The target is a prefoldin beta-like protein from the fungus Ceraceosorus, and the sequence used may be one domain of it. The site consists of a pair of strands, the loops beside them and the neighbouring helices.

Target sequence: MSATASTKGASGSTPLSEQQVAQRFQTLRSEMTSIATKISEIEGETEEHRAVIETLKQTAATAPDRKCFRLIGGVLVERKVAEVVPTLEANVASLRQVLEALLQQYKGKEEESQALQKKYQTAQ

Starting binder, a helical minibinder of 77 residues: MSESESDDELDEAQIRLAIREAFRELGDDPEAQRELADKLKSVKRREGESGAELFRRIARIIREVIEARRARRRRAQ

A model of the two together, with the target as the first chain:
């Protein structure tokens, strides 16, 4: 029996054109580069917060009533160092959550790129 | 003025953090980021100025740039 007649046995999938595949790869690569840049920015912001928190904790240990300033909504507010440290630690936790989400987004796009490559045999 | 190295280090650390937070709040607004960067380039600690006094001058610049950005966005709506 010759099943080569390319008839009703074909599944319902619609193949992408070579142009559509190339465009999708370019889009994925661009998106991954953008995400990597954001990851680097978030990592830098997180480290700067940690460095400041360390300085504030040292001050709080020796002068717990020492005052410092916080920028809240564009307004400079005077606060005790001991009150500011928990707020900055919460900011670090939030930045870590953003970083985790970005890492997952990056991995998802990397996996899509690899799957597309295998499906259309564009390796090489 | 207080010559405590600990007091100056704290004020400088807070200034650094406030500047980073301000740039993040300006986010994807390159005009506002450029304006902030330009205004901060001309800020130098004055003779006899405390770290707290310097911080207040920098905070005023940050507030001015944020408010100017908000005003431009309202007119564009």
């Amino acid at each position: 029996m010759s099943a080569t007649a390319s008839t009703k046995g074909a599944s319902g999938s619609t193949p992408l054109s070579e142009q559509q595949v190339a465009q999708r790869f370019q889009t994925l690569r661009s998106e991954m580069t953008s995400i990597a840049t954001k990851i680097s920015e978030i990592e830098g912001e997180t480290e700067e917060h940690r460095a400041v928190i360390e300085t504030l904790k040292q001050t709080a240990a020796t002068a717990p009533d020492r005052k410092c300033f916080r920028l809240i909504g564009g307004v400079l507010v005077e606060r005790k160092v001991a009150e500011v440290v928990p707020t900055l630690e919460a900011n670090v936790a939030s930045l870590r959550q953003v970083l985790e989400a970005l890492l997952q987004q990056y991995k998802g796009k990397e996996e899509e790129s690899q799957a597309l490559q295998k499906k259309y045999q564009t390796a090489q | 003025m207080s010559e405590s190295e600990s007091d100056d280090e704290l004020d400088e650390a807070q200034i650094r953090l406030a500047i980073r937070e301000a740039f993040r709040e300006l986010g994807d607004d390159p005009e506002a980021q450029r304006e902030l960067a330009d205004k901060l380039k001309s800020v130098k600690r004055r003779e006899g100025e405390s770290g707290a006094e310097l911080f207040r001058r920098i905070a005023r610049i940050i507030r001015e740039v944020i408010e100017a950005r908000r005003a431009r966005r309202r007119r564009a709506q």

All structures and outcomes here are computed from a model of the complex, not measured. The binder's first helix lies against the target's helices and strands, and its third helix meets target Phe69, Leu71 and Leu76. Mutations are always in the binder. Each mutant is made from and compared with the baseline, the best design so far.

## Position 20

Arg20 packs against target Glu48 and forms a salt bridge with it. What does Arg20Met do?

Predicted binding is much stronger, and this mutant becomes the baseline. Met20 lies against target Glu48 and His49, and Ala13 reaches target Thr55, though the salt bridge from Asp11 to target Arg66 is lost. Nonpolar packing probably suits this spot better than an exposed charge pair.

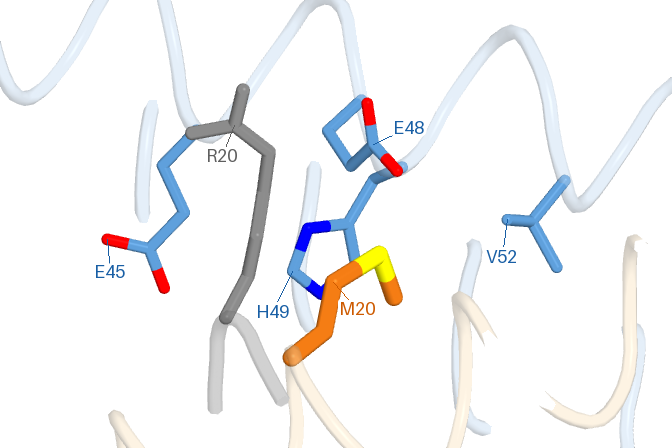
Arg20Met near target Glu48 and His49, with the old side chain gray, the new one orange and target residues blue. In every panel, a dashed line is a polar contact in that particular model; the text goes by what most predictions agree on, which may be fewer bonds.

## Positions 14 and 16

Gln14 touches target Cys68 and Phe69 and hydrogen-bonds to the latter's backbone, while Arg16 pairs with target Glu48. How do Gln14Trp and Arg16Tyr fare together?

Predicted binding is much weaker, and the binder has no reliable placement. The large rings may crowd the interface, but neither can be blamed alone.

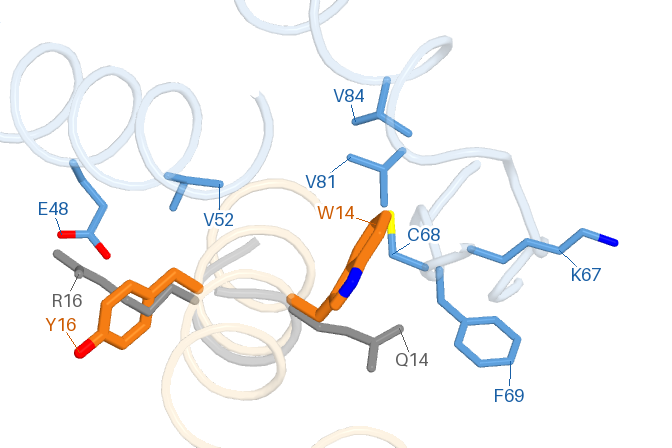
Gln14Trp and Arg16Tyr laid onto the baseline's pose, near target Glu48, Cys68 and Phe69.

## Positions 9 and 25

Glu9 grazes target Thr55, and Glu25 rests on target Gly73. What follows from Glu9Ser with Glu25Lys?

The pair weakens predicted binding. Ser9 still grazes the target, but Lys25 finds no steady partner. Losing the hold on the glycine loop is a plausible cause.

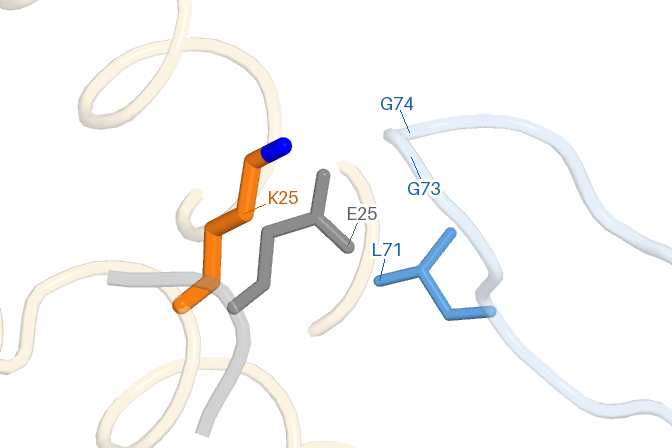
Glu25Lys beside target Leu71, Gly73 and Gly74.

## Positions 7, 10, 16 and 62

Asp7 pairs with target Arg66, Leu10 touches target Thr59 and Arg66, Arg16 pairs with target Glu48, and Ile62 packs against target Leu71. What about Asp7Glu, Leu10Met, Arg16Lys and Ile62Val?

Predicted binding is weaker. Glu7 keeps its salt bridge, and Met10 trades target Thr59 for Leu56. Lys16 leaves its charge partner for target Val52, and Val62 only brushes target Leu71. Small losses may add up, even among conservative mutations.

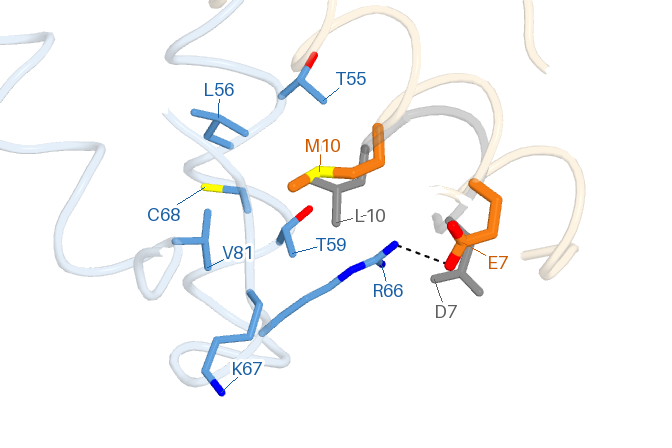
Leu10Met and Asp7Glu near target Leu56, Thr59 and Arg66.

## Positions 7 and 63

Asp7 pairs with target Arg66, whereas Arg63 has no steady partner. What happens with Asp7Glu and Arg63Leu?

Predicted binding strengthens, giving a new baseline. Glu7 keeps the salt bridge, Leu63 lightly touches target Leu71, Gly74 and Leu76, and Ile66 now meets target Leu71. Leucine probably suits this hydrophobic patch better than arginine, though the mutations are not separated.

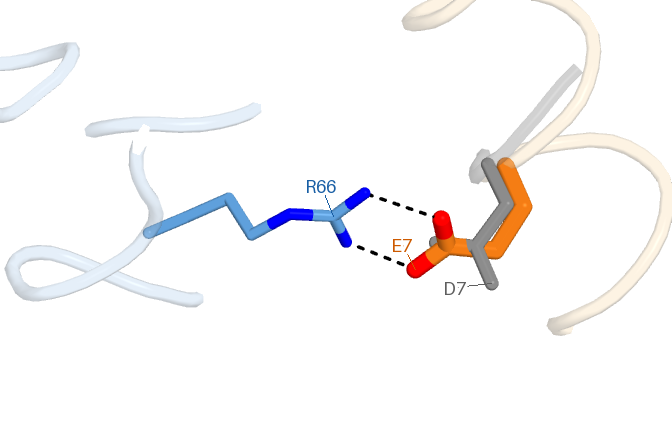
Asp7Glu beside target Arg66.

## Positions 10, 16, 55 and 70

Leu10 touches target Thr59 and Arg66, Arg16 pairs with target Glu48, and Phe55 rests on target Phe69. The binder's Arg70 hydrogen-bonds to the backbone of target Gly73. What do Leu10Phe, Arg16Gln, Phe55Leu and Arg70Glu do?

Predicted binding is about the same, so the baseline stays. Phe10 adds target Leu56 and Cys68, and Leu55 adds target Leu76, but the salt bridge at 16 and the hydrogen bond at 70 disappear. Gains and losses may cancel.

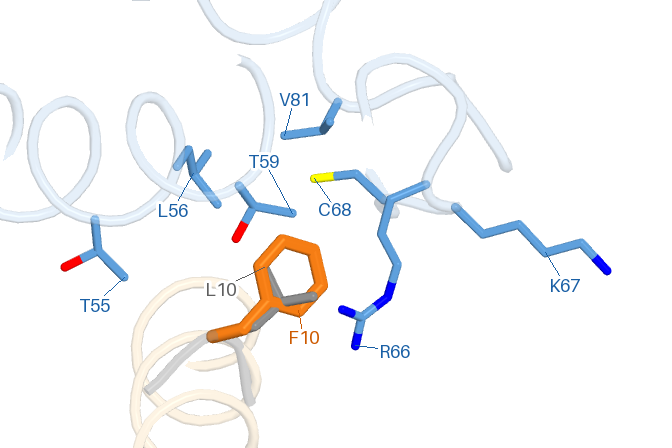
Leu10Phe among target Leu56, Thr59, Arg66 and Cys68.

## Positions 21 and 59

Glu21 forms a salt bridge with target Arg70 and a hydrogen bond to the backbone of target Leu71, while Ala59 grazes target Leu76. How does Glu21Ile with Ala59Ile fare?

The prediction is for much weaker binding, with no dependable pose. Isoleucine can make neither polar interaction at 21, which is a likely cause, although added bulk at 59 could contribute.

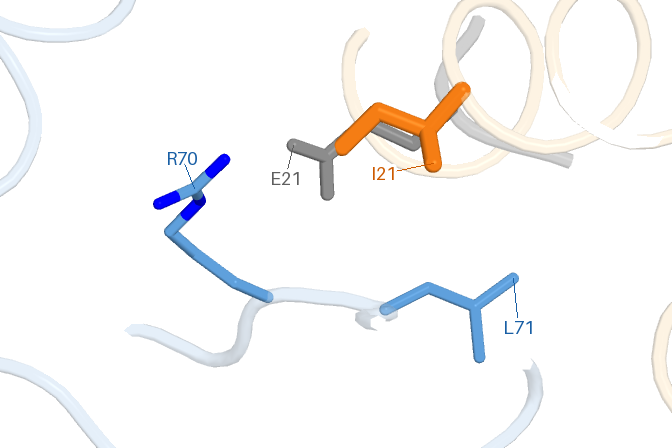
Glu21Ile beside target Arg70 and Leu71.

## Position 70

The binder's Arg70 hydrogen-bonds to the backbone of target Gly73. What does Arg70Lys do alone?

Predicted binding hardly changes, and the baseline stands. Lys70 has no steady contact, so that hydrogen bond appears to contribute little.

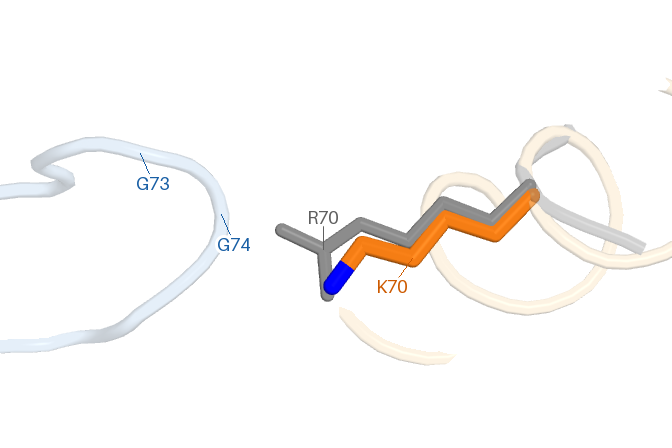
Arg70Lys near target Gly73 and Gly74.

## Position 14

Gln14 packs against target Cys68 and Phe69 and hydrogen-bonds to the latter's backbone. What is the effect of Gln14Leu?

Predicted binding becomes much weaker. Leu14 keeps only target Cys68, and the binder shifts, loosening Met20 from target His49 and Glu21 from target Arg70. In this baseline, the hydrogen bond seems to help position the first helix.

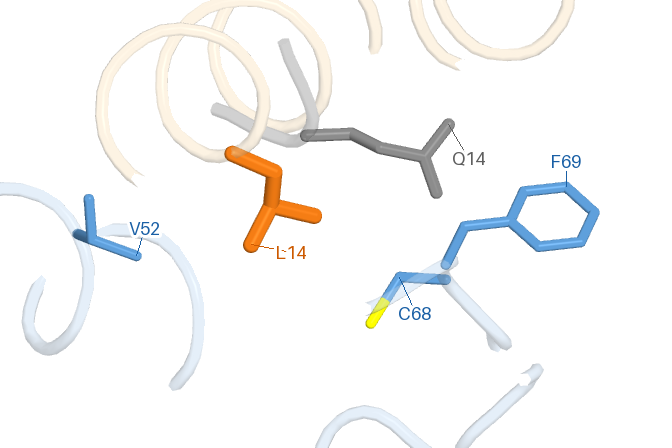
Gln14Leu near target Val52, Cys68 and Phe69.

## Positions 7, 17 and 63

Glu7 pairs with target Arg66, Leu17 sits against target Val52 and Leu88, and Leu63 skims the patch around target Leu76. What comes of Glu7Ile, Leu17Val and Leu63Tyr?

Binding is predicted to be much weaker, and no convincing pose emerges. The mutant removes a charge, shortens a central hydrophobic side chain and adds a ring, any of which could matter.

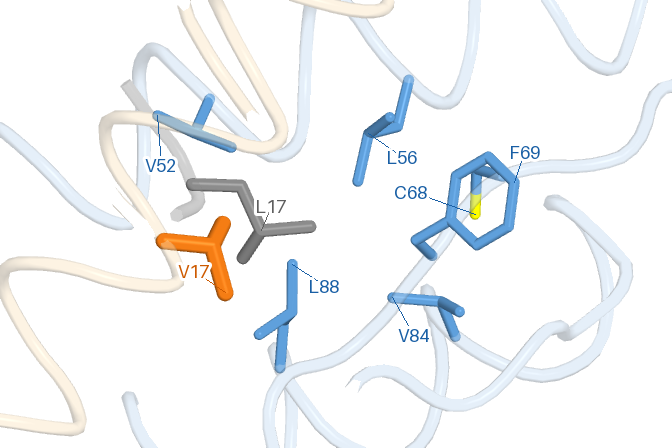
Leu17Val among target Val52, Leu56, Val84 and Leu88.

## Positions 22 and 55

Ala22 just reaches target Leu71, and Phe55 packs against target Phe69. What do Ala22Met and Phe55Tyr bring?

They make predicted binding much weaker. Met22 packs against target Leu71 and Tyr55 stays on target Phe69, but Glu25 loses target Gly73 and its hydrogen bond to the backbone of target Gly74. The extra bulk may displace that loop, although the contacts hardly explain so large a drop.

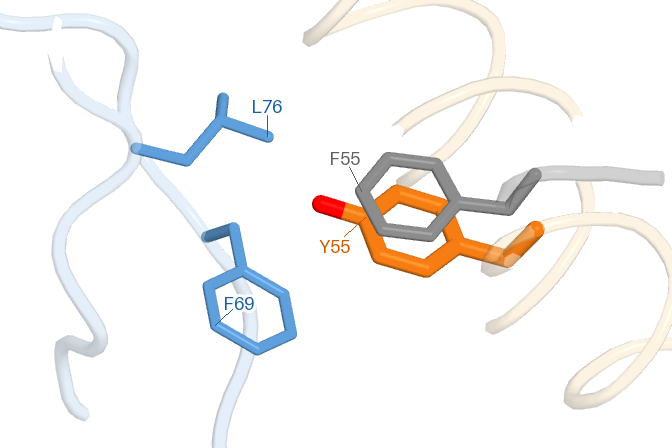
Phe55Tyr near target Phe69 and Leu76.

## Positions 9, 10 and 21

Glu9 grazes target Thr55 and Gln58, Leu10 touches target Thr59 and Arg66, and Glu21 grips target Arg70 and Leu71. What about Glu9Ala, Leu10Phe and Glu21Asp?

Predicted binding is stronger, and all three enter the baseline. Phe10 spreads across target Leu56, Thr59, Arg66 and Cys68, while Asp21 preserves both the salt bridge and the backbone hydrogen bond. The ring probably fills its hollow better, though the earlier mutant containing it showed no net gain.

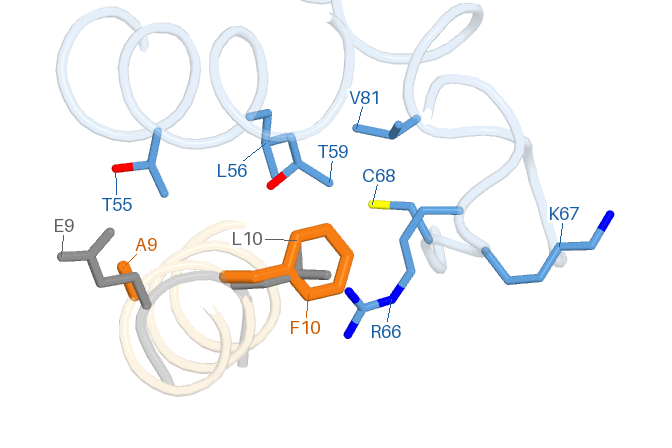
Leu10Phe and Glu9Ala near target Thr55, Leu56, Thr59 and Arg66.

## Positions 14 and 55

Gln14 and Phe55 both touch target Phe69, with Gln14 also bonding to its backbone. How do Gln14Glu and Phe55Val fare?

Weaker binding is predicted, although both new residues keep the old contacts. Burying a charge at 14 or shrinking the side chain at 55 may be costly, but the contacts do not show which.

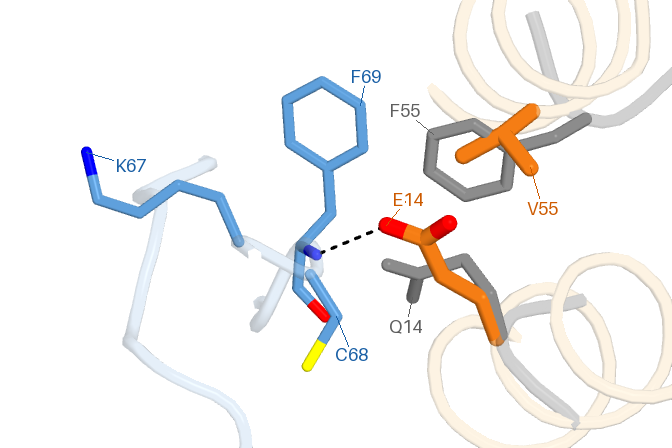
Gln14Glu and Phe55Val near target Cys68 and Phe69.

## Positions 11, 14, 62 and 66

Asp11 grazes target Arg66, and Gln14 bonds to the backbone of target Phe69. Ile62 and Ile66 pack against target Leu71, with Ile66 also on target Gly74. What results from Asp11Trp, Gln14Leu, Ile62Leu and Ile66Val?

This mutant has stronger predicted binding and becomes the baseline. Trp11 lies on target Phe69, Leu14 touches target Cys68, and Leu63 settles against target Leu71 as Leu62 eases away. Gln14Leu alone did badly in an earlier baseline, so its surroundings evidently matter. Perhaps Trp11's packing makes up for the lost hydrogen bond.

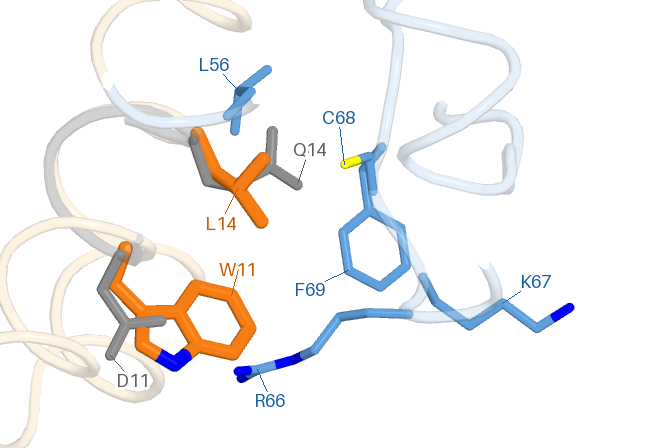
Gln14Leu and Asp11Trp near target Arg66, Cys68 and Phe69.

## Positions 10, 25, 62 and 70

Phe10 fills the hollow by target Leu56, and Glu25 bonds to the backbone of target Gly73. Leu62 brushes target Leu71, and the binder's Arg70 touches target Gly73. What do Phe10Met, Glu25Val, Leu62Ser and Arg70Lys do?

Predicted binding weakens. Met10 misses target Leu56 and Cys68, Val25 only skims the loop, Ser62 and Lys70 have no steady partners, and Trp11 leaves target Phe69. Since Arg70Lys was neutral earlier, the other mutations are likelier causes.

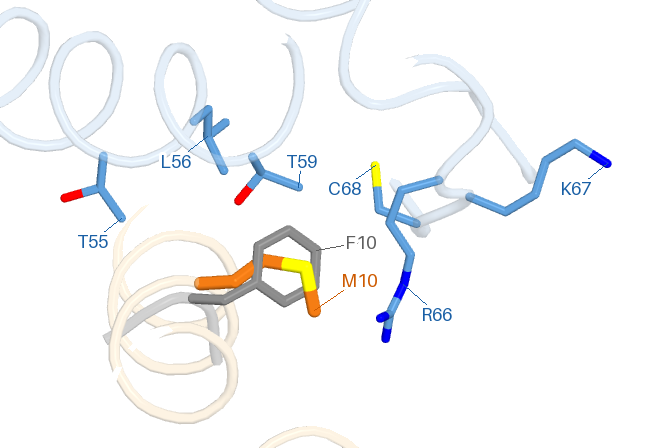
Phe10Met near target Leu56, Thr59, Arg66 and Cys68.

## Positions 10 and 17

Phe10 covers target Leu56, Thr59, Arg66 and Cys68, and Leu17 now touches target Arg70 and Leu88. What follows from Phe10Ser with Leu17Ile?

The result is weaker predicted binding. Ile17 adds target Val52 and Leu56, while Ser10 offers only a hydrogen bond to target Thr59. That bond probably cannot replace the ring's broad packing.

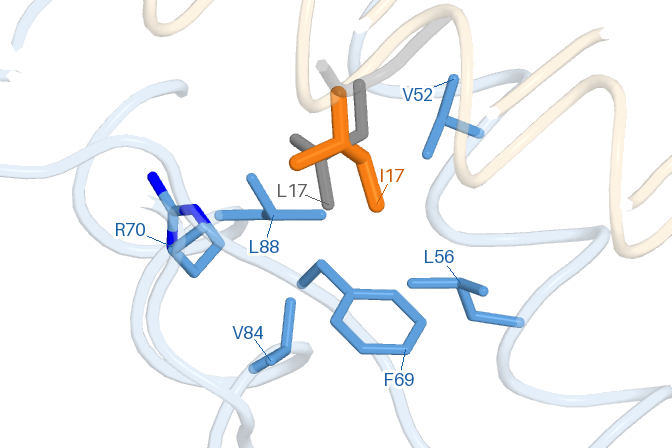
Leu17Ile among target Val52, Leu56, Arg70 and Leu88.

## Position 17

Leu17 packs against target Arg70 and Leu88. What does Leu17Trp do alone?

Predicted binding is weaker. Trp17 also reaches target Val84, but Asp21 no longer packs against target Arg70. The pocket seems to reward fit more than size.

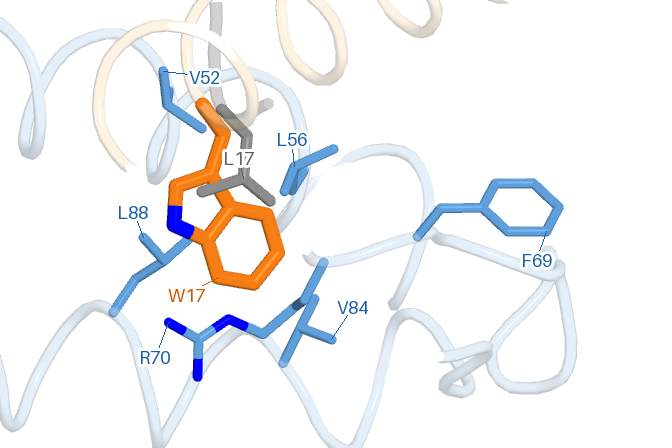
Leu17Trp among target Arg70, Val84 and Leu88.

## Positions 25, 55 and 62

Glu25 holds target Leu71, Ile72 and Gly73, Phe55 rests on target Phe69, and Leu62 brushes target Leu71. How do Glu25Lys, Phe55Leu and Leu62Phe fare?

Together they give weaker predicted binding. Leu55 keeps its partner and Phe62 packs against target Leu71 and Gly74, but Trp11 and Leu63 lose packing. Lys25 again lets go of the loop, which suggests that glutamate is useful there.

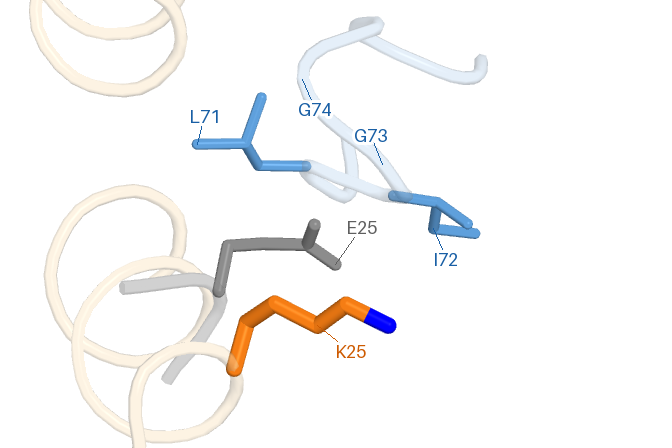
Glu25Lys beside target Leu71, Ile72, Gly73 and Gly74.

## Positions 10, 17 and 22

Phe10 sits by target Leu56, Leu17 touches target Arg70 and Leu88, and Ala22 grazes target Leu71. What about Phe10Asp, Leu17Tyr and Ala22Leu?

Predicted binding is much weaker, with no trustworthy pose. A charge in a largely nonpolar hollow and added bulk at 17 and 22 are all plausible causes.

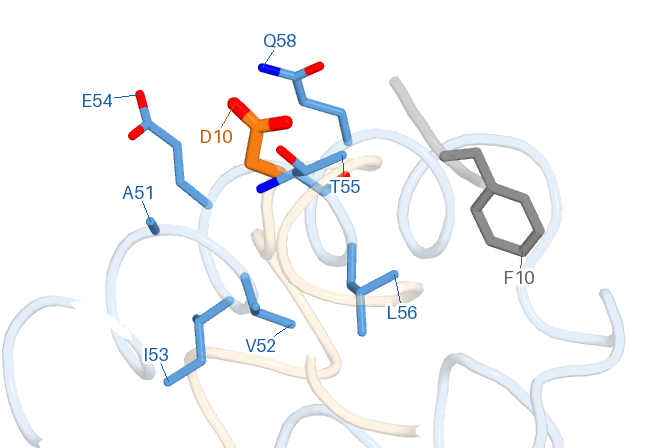
Phe10Asp laid onto the baseline's pose, with target Val52, Thr55 and Leu56.

## What the target wants

The best design is the baseline formed by the mutations at 11, 14, 62 and 66. It also carries Asp7Glu, Glu9Ala, Leu10Phe, Arg20Met, Glu21Asp and Arg63Leu. Its interface is confidently modelled, and its predicted binding is much stronger than the starting binder's.

Final sequence: MSESESEDAFWEALIRLAIMDAFRELGDDPEAQRELADKLKSVKRREGESGAELFRRIARILLEVVEARRARRRRAQ

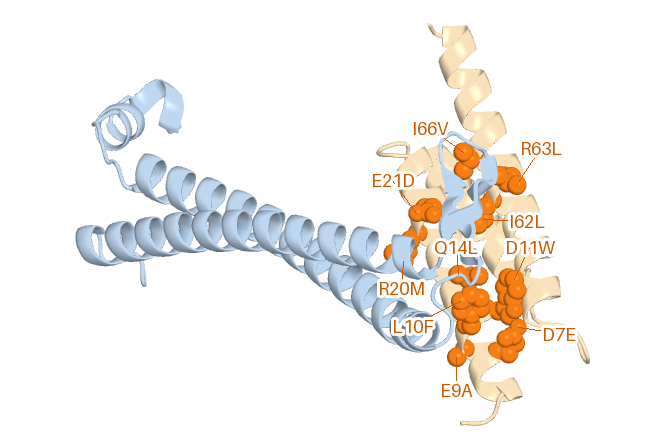
The final complex, with the target pale blue, the binder pale orange and side chains that differ from the start as orange spheres.

The predictions favor a hydrophobic face on the first helix: phenylalanine at 10 against target Leu56 and Cys68, leucine at 17 against target Leu88, and methionine at 20 against target Glu48 and His49. Methionine at 20 is the only gain traced to a single mutation. Target Phe69 is met either by glutamine at 14 or by tryptophan at 11 alongside leucine at 14. On the third helix, the favored design has phenylalanine at 55 on target Phe69, with aliphatic side chains at 63 and 66 on target Leu71.

The predictions also favor acids at 7 for target Arg66, at 21 for target Arg70 and the backbone of target Leu71, and at 25 for the glycine loop. The binder's position 70 appears to matter little.

They disfavor a large ring at 17, and leucine at 14 without supporting changes. With less certainty, because these mutations came in groups, they also disfavor small polar residues at 10, bulk at 22, and loss of the acid at 21 or 25.